Q: An isoleucine on a loop, beside strands dotted with acidic side chains, marks this site on archaeal ribonuclease P protein component 1.

The target reads: MNLRKHELIGLSVVVSGATDPSLVGLLGVVTDETRNTITVETPKGEKRVAKHGASFTFDVQGGVRVAGDDLLFRPEDRIKKAR

The starting minibinder, 94 residues long, reads: SALERLLERVTEEIVRRTAAEFGLSEENSEALREALRRAFREAEREFGGSIFSLLGAAARAVAQALAERAGIELSHEQSRRTTRMIIAVYRELQ

Here is the predicted structure of the unmutated complex.
């Protein structure tokens, strides 16, 4: 599975790195994705996490770690460009 | 177990709401139910059964079942709404 080409909404995720240290270790389900952010539903509610400067571990194929900077332009832009 | 009973209630409600939104036949609703049960069993086996792994597995199972059984590809907005519905069902029933 190539996460750069897949819808991230619905995946379980851990924020494994971030410039804001309060976000590291944040665990939940992706509920939205924009060009620059990923929104995660957590036990404490929804949190919007900037992709720049962050890393995420997604709960697929035993855990896939992806730099947030590699996920910019998602997924509306990816679908449009894939035409 | 208490988790298994909760997941069965969650499954039934997800099926009901999904069938209503997408107009699923009884046959496709049954397929969705089985897909959800399988997804929960696999997530429990693979990831220790954390609730967010289970909710993520449910979201993927719904999207996959709609595509494979009903020929429905979720738009970005439908994916957002479906995932939020699954989380809401869990929060309402726990």

How are its variants judged?

A: Each candidate is compared with the parent, the best design so far. Every structure, like every gain, loss or tie, is computed rather than measured.

Q: What happens with His76 to Lys, in the binder's fourth helix?

A: The predicted effect is strongly negative. His76 rests against the target's Ile9 and Pro75, whereas the lysine candidate has no reliable placement on the target. The contacts alone do not explain so large a drop.

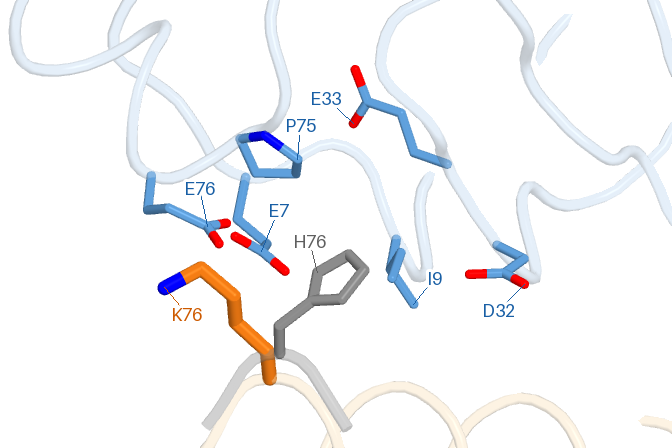
His76 to Lys, with the old side chain gray, the new one orange and target residues, including Ile9 and Pro75, blue. In every panel, a dashed line is a polar contact in that particular model; only those that persist from model to model count as bonds in the text.

Q: And Ser50 to Gln, in a binder loop?

A: It outperforms the parent by a wide margin in silico and takes its place. Serine has no consistent partner, while the longer glutamine reaches the target's Leu27, which may extend the interface. Elsewhere, binder Phe52 gains contact with target Glu41, and binder Ser53 loses its hydrogen bond to target Asp59.

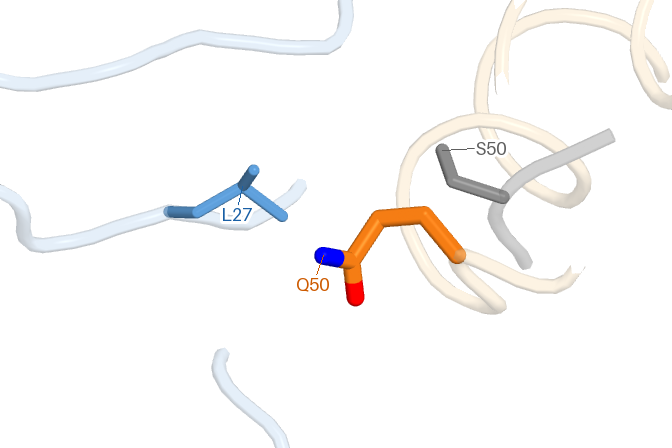
Ser50 to Gln beside the target's Leu27.

Q: What about Arg91 to Ala, in helix 4?

A: This candidate badly underperforms in silico. Arg91 forms a salt bridge with the target's Glu41 and a hydrogen bond to the backbone of its Thr42. Alanine can supply neither, and the modelled complex becomes uncertain.

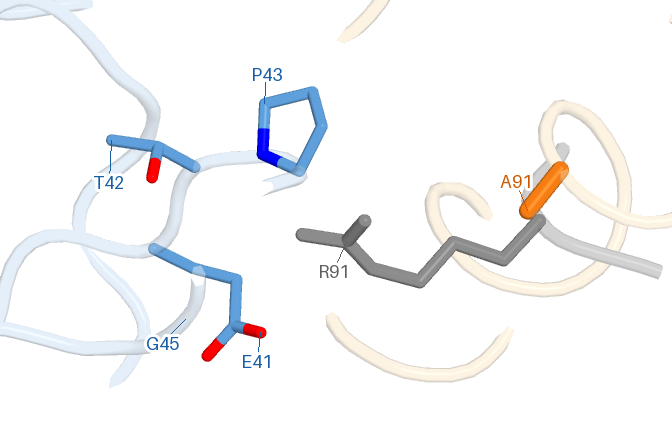
Arg91 to Ala near target Glu41 and Thr42.

Q: How do Arg60 to Gln, His76 to Ile and Arg80 to Lys fare together?

A: Their predicted effect is positive, and all three carry forward. In helix 3, Gln60 stays against target Leu11 but gives up arginine's salt bridge to target Asp59. In helix 4, Ile76 loses histidine's hydrogen bond to target Glu7 and only grazes Ile9, while Lys80 preserves both the packing and the salt bridge to target Asp32. No single swap can take the credit.

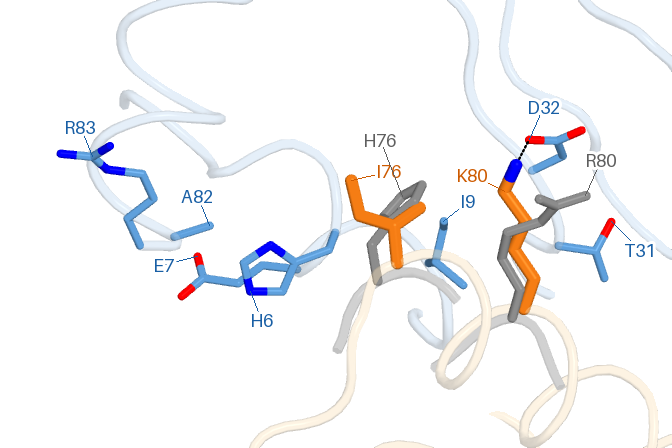
His76 to Ile and Arg80 to Lys, with target Glu7, Ile9 and Asp32.

Q: What does Ser53 to Glu do in helix 3?

A: It underperforms the parent in silico. Ser53 makes a backbone hydrogen bond to target Ser12. Glutamate loses that bond and touches target Leu27, but it also brings a negative charge close to target Asp59, so repulsion is a likely cost.

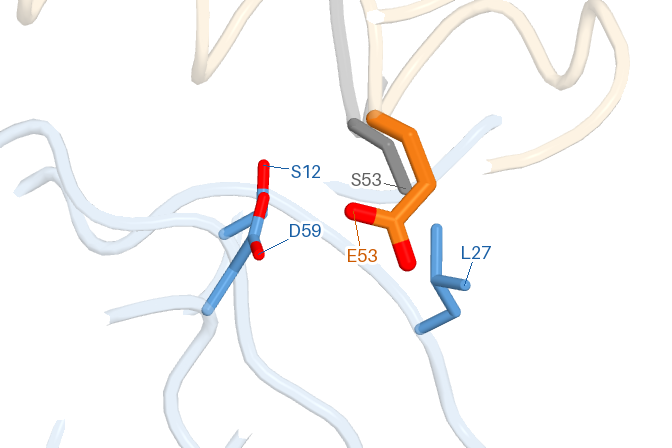
Ser53 to Glu among the target's Ser12, Leu27 and Asp59.

Q: And Arg91 to Asn?

A: The swap has a large negative predicted effect. Asparagine finds no lasting partner where arginine holds target Glu41 and Thr42. Although polar, it is uncharged and probably too short to substitute.

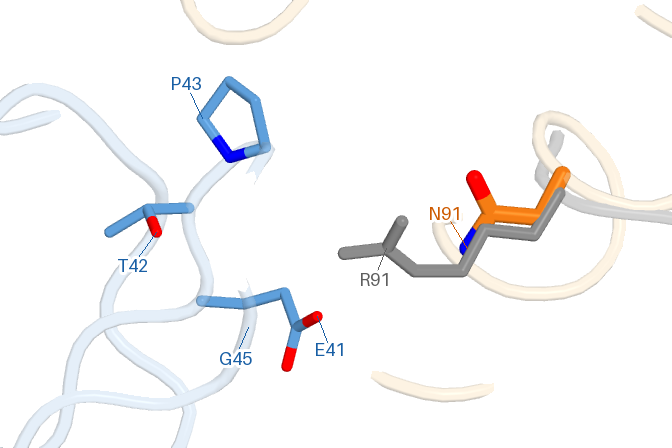
Arg91 to Asn, with target Glu41, Thr42 and Pro43.

Q: What comes of combining Phe47 to His, Phe52 to Ile and Gly56 to Gln?

A: The combination underperforms severely in silico. In the parent, Phe47 of helix 2 touches target Asp59, and Phe52 of helix 3 covers target Gly28, Val29 and Glu41 through Pro43. Both Phe52 and Gly56 make backbone hydrogen bonds to target Ser12. The candidate cannot be placed with confidence. Losing the ring at 52 or crowding position 56 could be responsible, but the swaps are not separated.

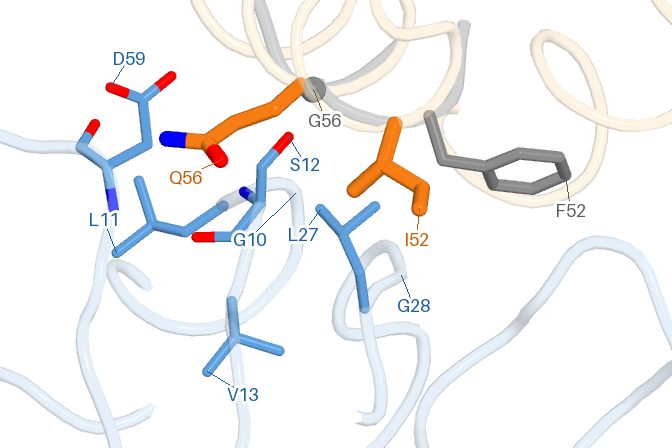
Phe52 to Ile and Gly56 to Gln, laid onto the parent's pose, near target Ser12, Leu27 and Gly28.

Q: How does Arg91 to Met compare with the parent?

A: Its predicted effect is sharply negative. Arginine's links to target Glu41 and Thr42 give way to a complex with no dependable arrangement. Methionine is long but neutral, which suggests that reach is insufficient without charge and hydrogen bonding.

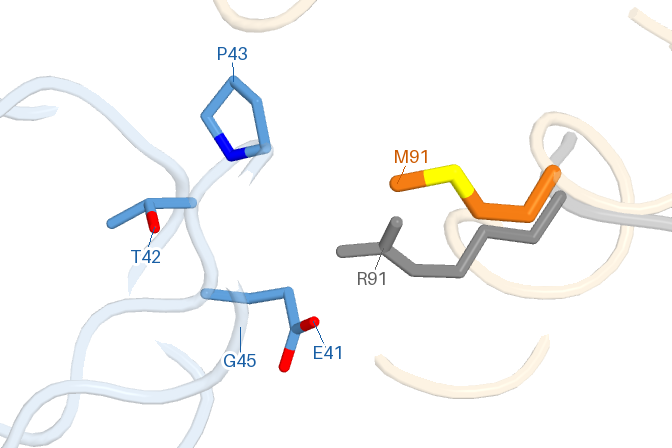
Arg91 to Met beside the target's Glu41 and Thr42.

Q: What about Lys80 to Ser, in helix 4?

A: In silico, it underperforms by a long way. Lys80 lies against target Ile9 and pairs with target Asp32. With serine, the binder shifts, position 80 merely brushes target Val29, and binder Ser53 loses its bond to target Ser12. The long, positive side chain probably helps hold the helix in register.

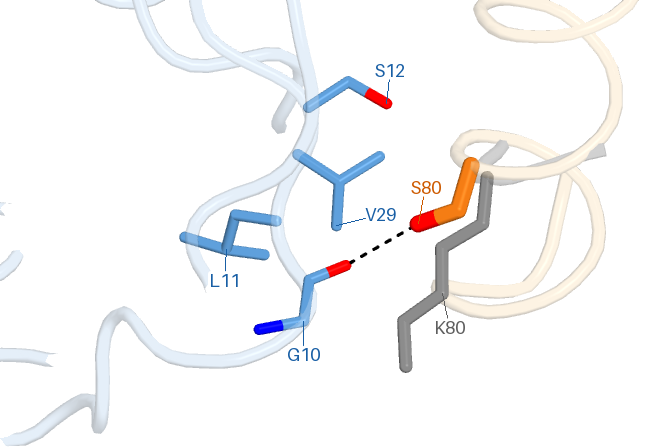
Lys80 to Ser, with the parent laid onto the new pose, near target Gly10, Ser12 and Val29.

Q: And Ile76 to Thr?

A: The predicted effect is neutral, so the parent stays. Isoleucine makes only glancing contact with target Ile9, and threonine sits just as lightly against target Glu7 and Ile9. Neither appears to contribute much.

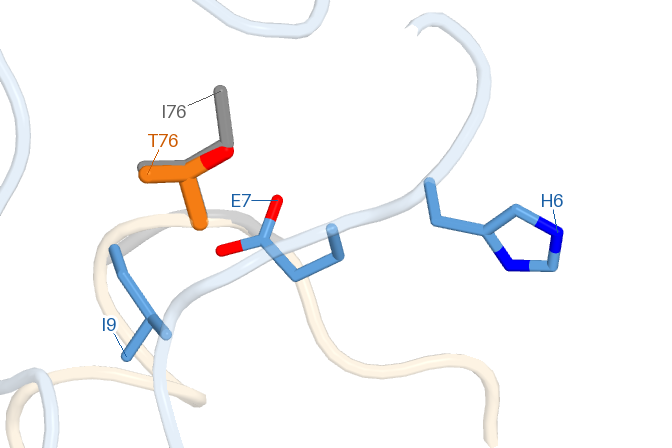
Ile76 to Thr alongside target His6, Glu7 and Ile9.

Q: What happens with Ser53 to Arg?

A: This candidate outperforms in silico and becomes the parent. Arginine keeps the backbone hydrogen bond to target Ser12, leans on target Leu27 and adds a salt bridge to target Asp59. The binder's own Glu46 also no longer sits close to that aspartate. Since glutamate at 53 reaches Leu27 too, charge is the likelier explanation.

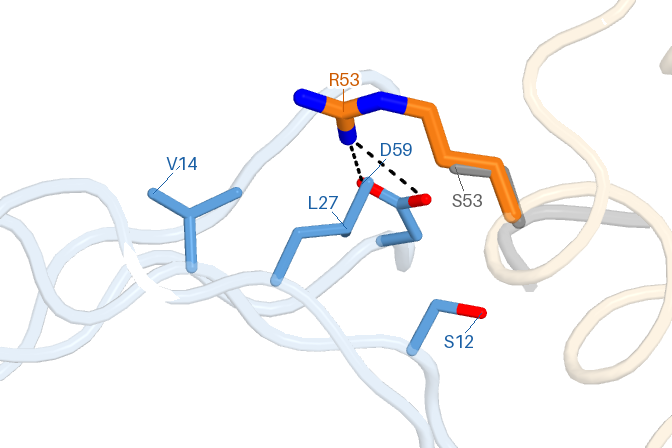
Ser53 to Arg, with target Ser12, Leu27 and Asp59.

Q: How about Ser79 to His, Thr83 to Tyr and Arg84 to Ser, all in helix 4?

A: Together they have a strongly negative predicted effect. In the parent, Ser79 hydrogen bonds to target Glu7, Thr83 fits against target Gly10 and Thr31, and Arg84 pairs with target Glu46. The candidate sits differently: His79 meets target Val14 and Leu27, Tyr83 meets target Pro43, and Ser84 has no stable partner. The bulkier rings may not fit the original seat, though the blame cannot be divided.

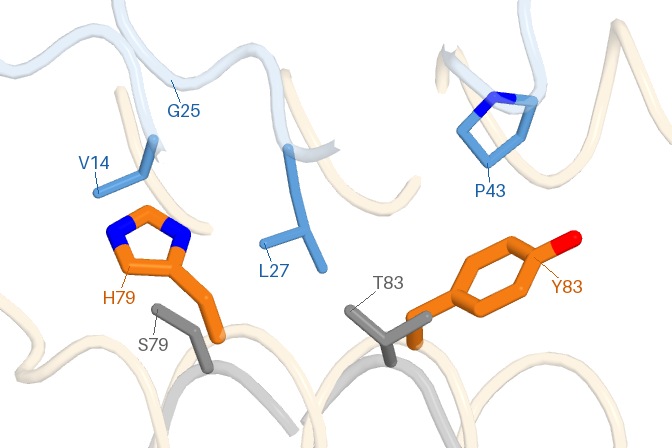
Thr83 to Tyr and Ser79 to His, with the parent laid onto the new pose, near target Val14, Leu27 and Pro43.

Q: And Arg84 to Lys alone?

A: It ties with the parent in silico and is not kept. Lysine retains the packing against target Thr31 but loses the salt bridge to target Glu46, suggesting that this bridge is dispensable.

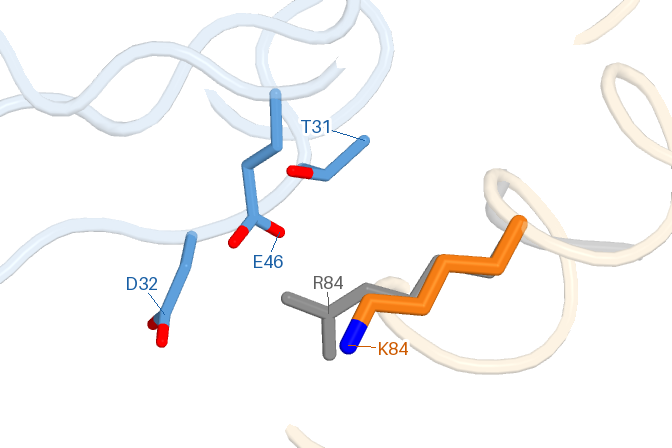
Arg84 to Lys near target Thr31, Asp32 and Glu46.

Q: What if Ala59 to Val and Lys80 to Arg accompany Arg84 to Lys?

A: There is little predicted change, and the parent stands. Valine in helix 3 touches target Gly10 as alanine does, and Arg80 maintains the salt bridge to target Asp32. Lys84 again lacks the bridge to target Glu46, and binder Arg53 loses its backbone bond to target Ser12, with no evident net cost.

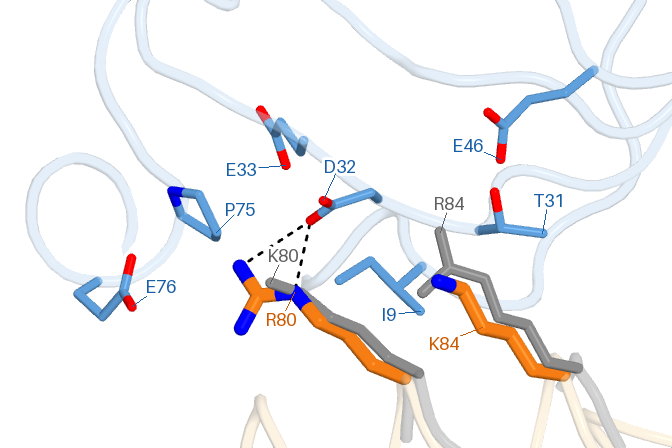
Lys80 to Arg and Arg84 to Lys, with target Ile9, Thr31, Asp32 and Glu46.

Q: What do Phe47 to His, Phe52 to Trp and Ser79 to Asn do together?

A: They come out about level in silico and are not carried forward. His47 only skims target Asp59, but Trp52 keeps phenylalanine's contacts and adds target Leu27. Asn79 trades a hydrogen bond with target Glu7 for one with the backbone of target Ile9. Because His47 is tolerated here, the earlier drop involving it more plausibly stems from Ile52, Gln56 or both.

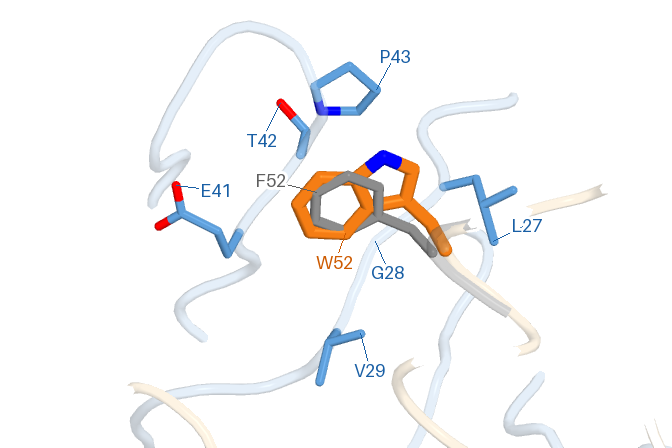
Phe52 to Trp among target Leu27, Gly28, Glu41 and Pro43.

Q: And Ala59 to Ser?

A: This swap is neutral in the predictions, so alanine remains. Both side chains sit against target Gly10, and the added hydroxyl picks up no new interaction.

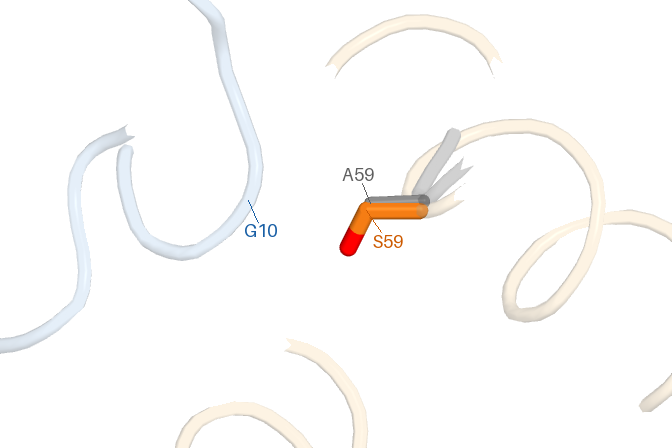
Ala59 to Ser beside the target's Gly10.

Q: Which design ranks highest overall?

A: The one carrying Ser50 to Gln, Ser53 to Arg, Arg60 to Gln, His76 to Ile and Arg80 to Lys. It far outperforms the start in silico, with a confidently modelled interface.

Its sequence is: SALERLLERVTEEIVRRTAAEFGLSEENSEALREALRRAFREAEREFGGQIFRLLGAAAQAVAQALAERAGIELSIEQSKRTTRMIIAVYRELQ

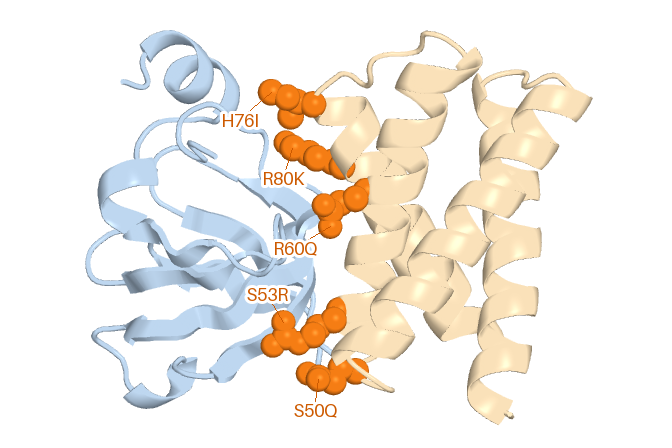
The whole final complex, with the target pale blue, the binder pale orange and side chains that differ from the start as orange spheres.

Q: So what does this target want from a binder?

A: The predictions favor long, positive side chains facing its acids: Arg91 at target Glu41, lysine or arginine at 80 for target Asp32, and Arg53 at target Asp59. They also favor Gln50 in the loop and, on the less direct evidence of combined swaps, an aromatic ring at 52, glycine at 56 and compact residues at 79 and 83. Binder position 59 accepts several small side chains, 76 accepts isoleucine or threonine, and 84 accepts lysine. The swaps to avoid, by these predictions, are neutral replacements at 91, serine at 80, glutamate at 53 and lysine at 76, a reminder that even on an acidic site, positive charge helps only in particular places.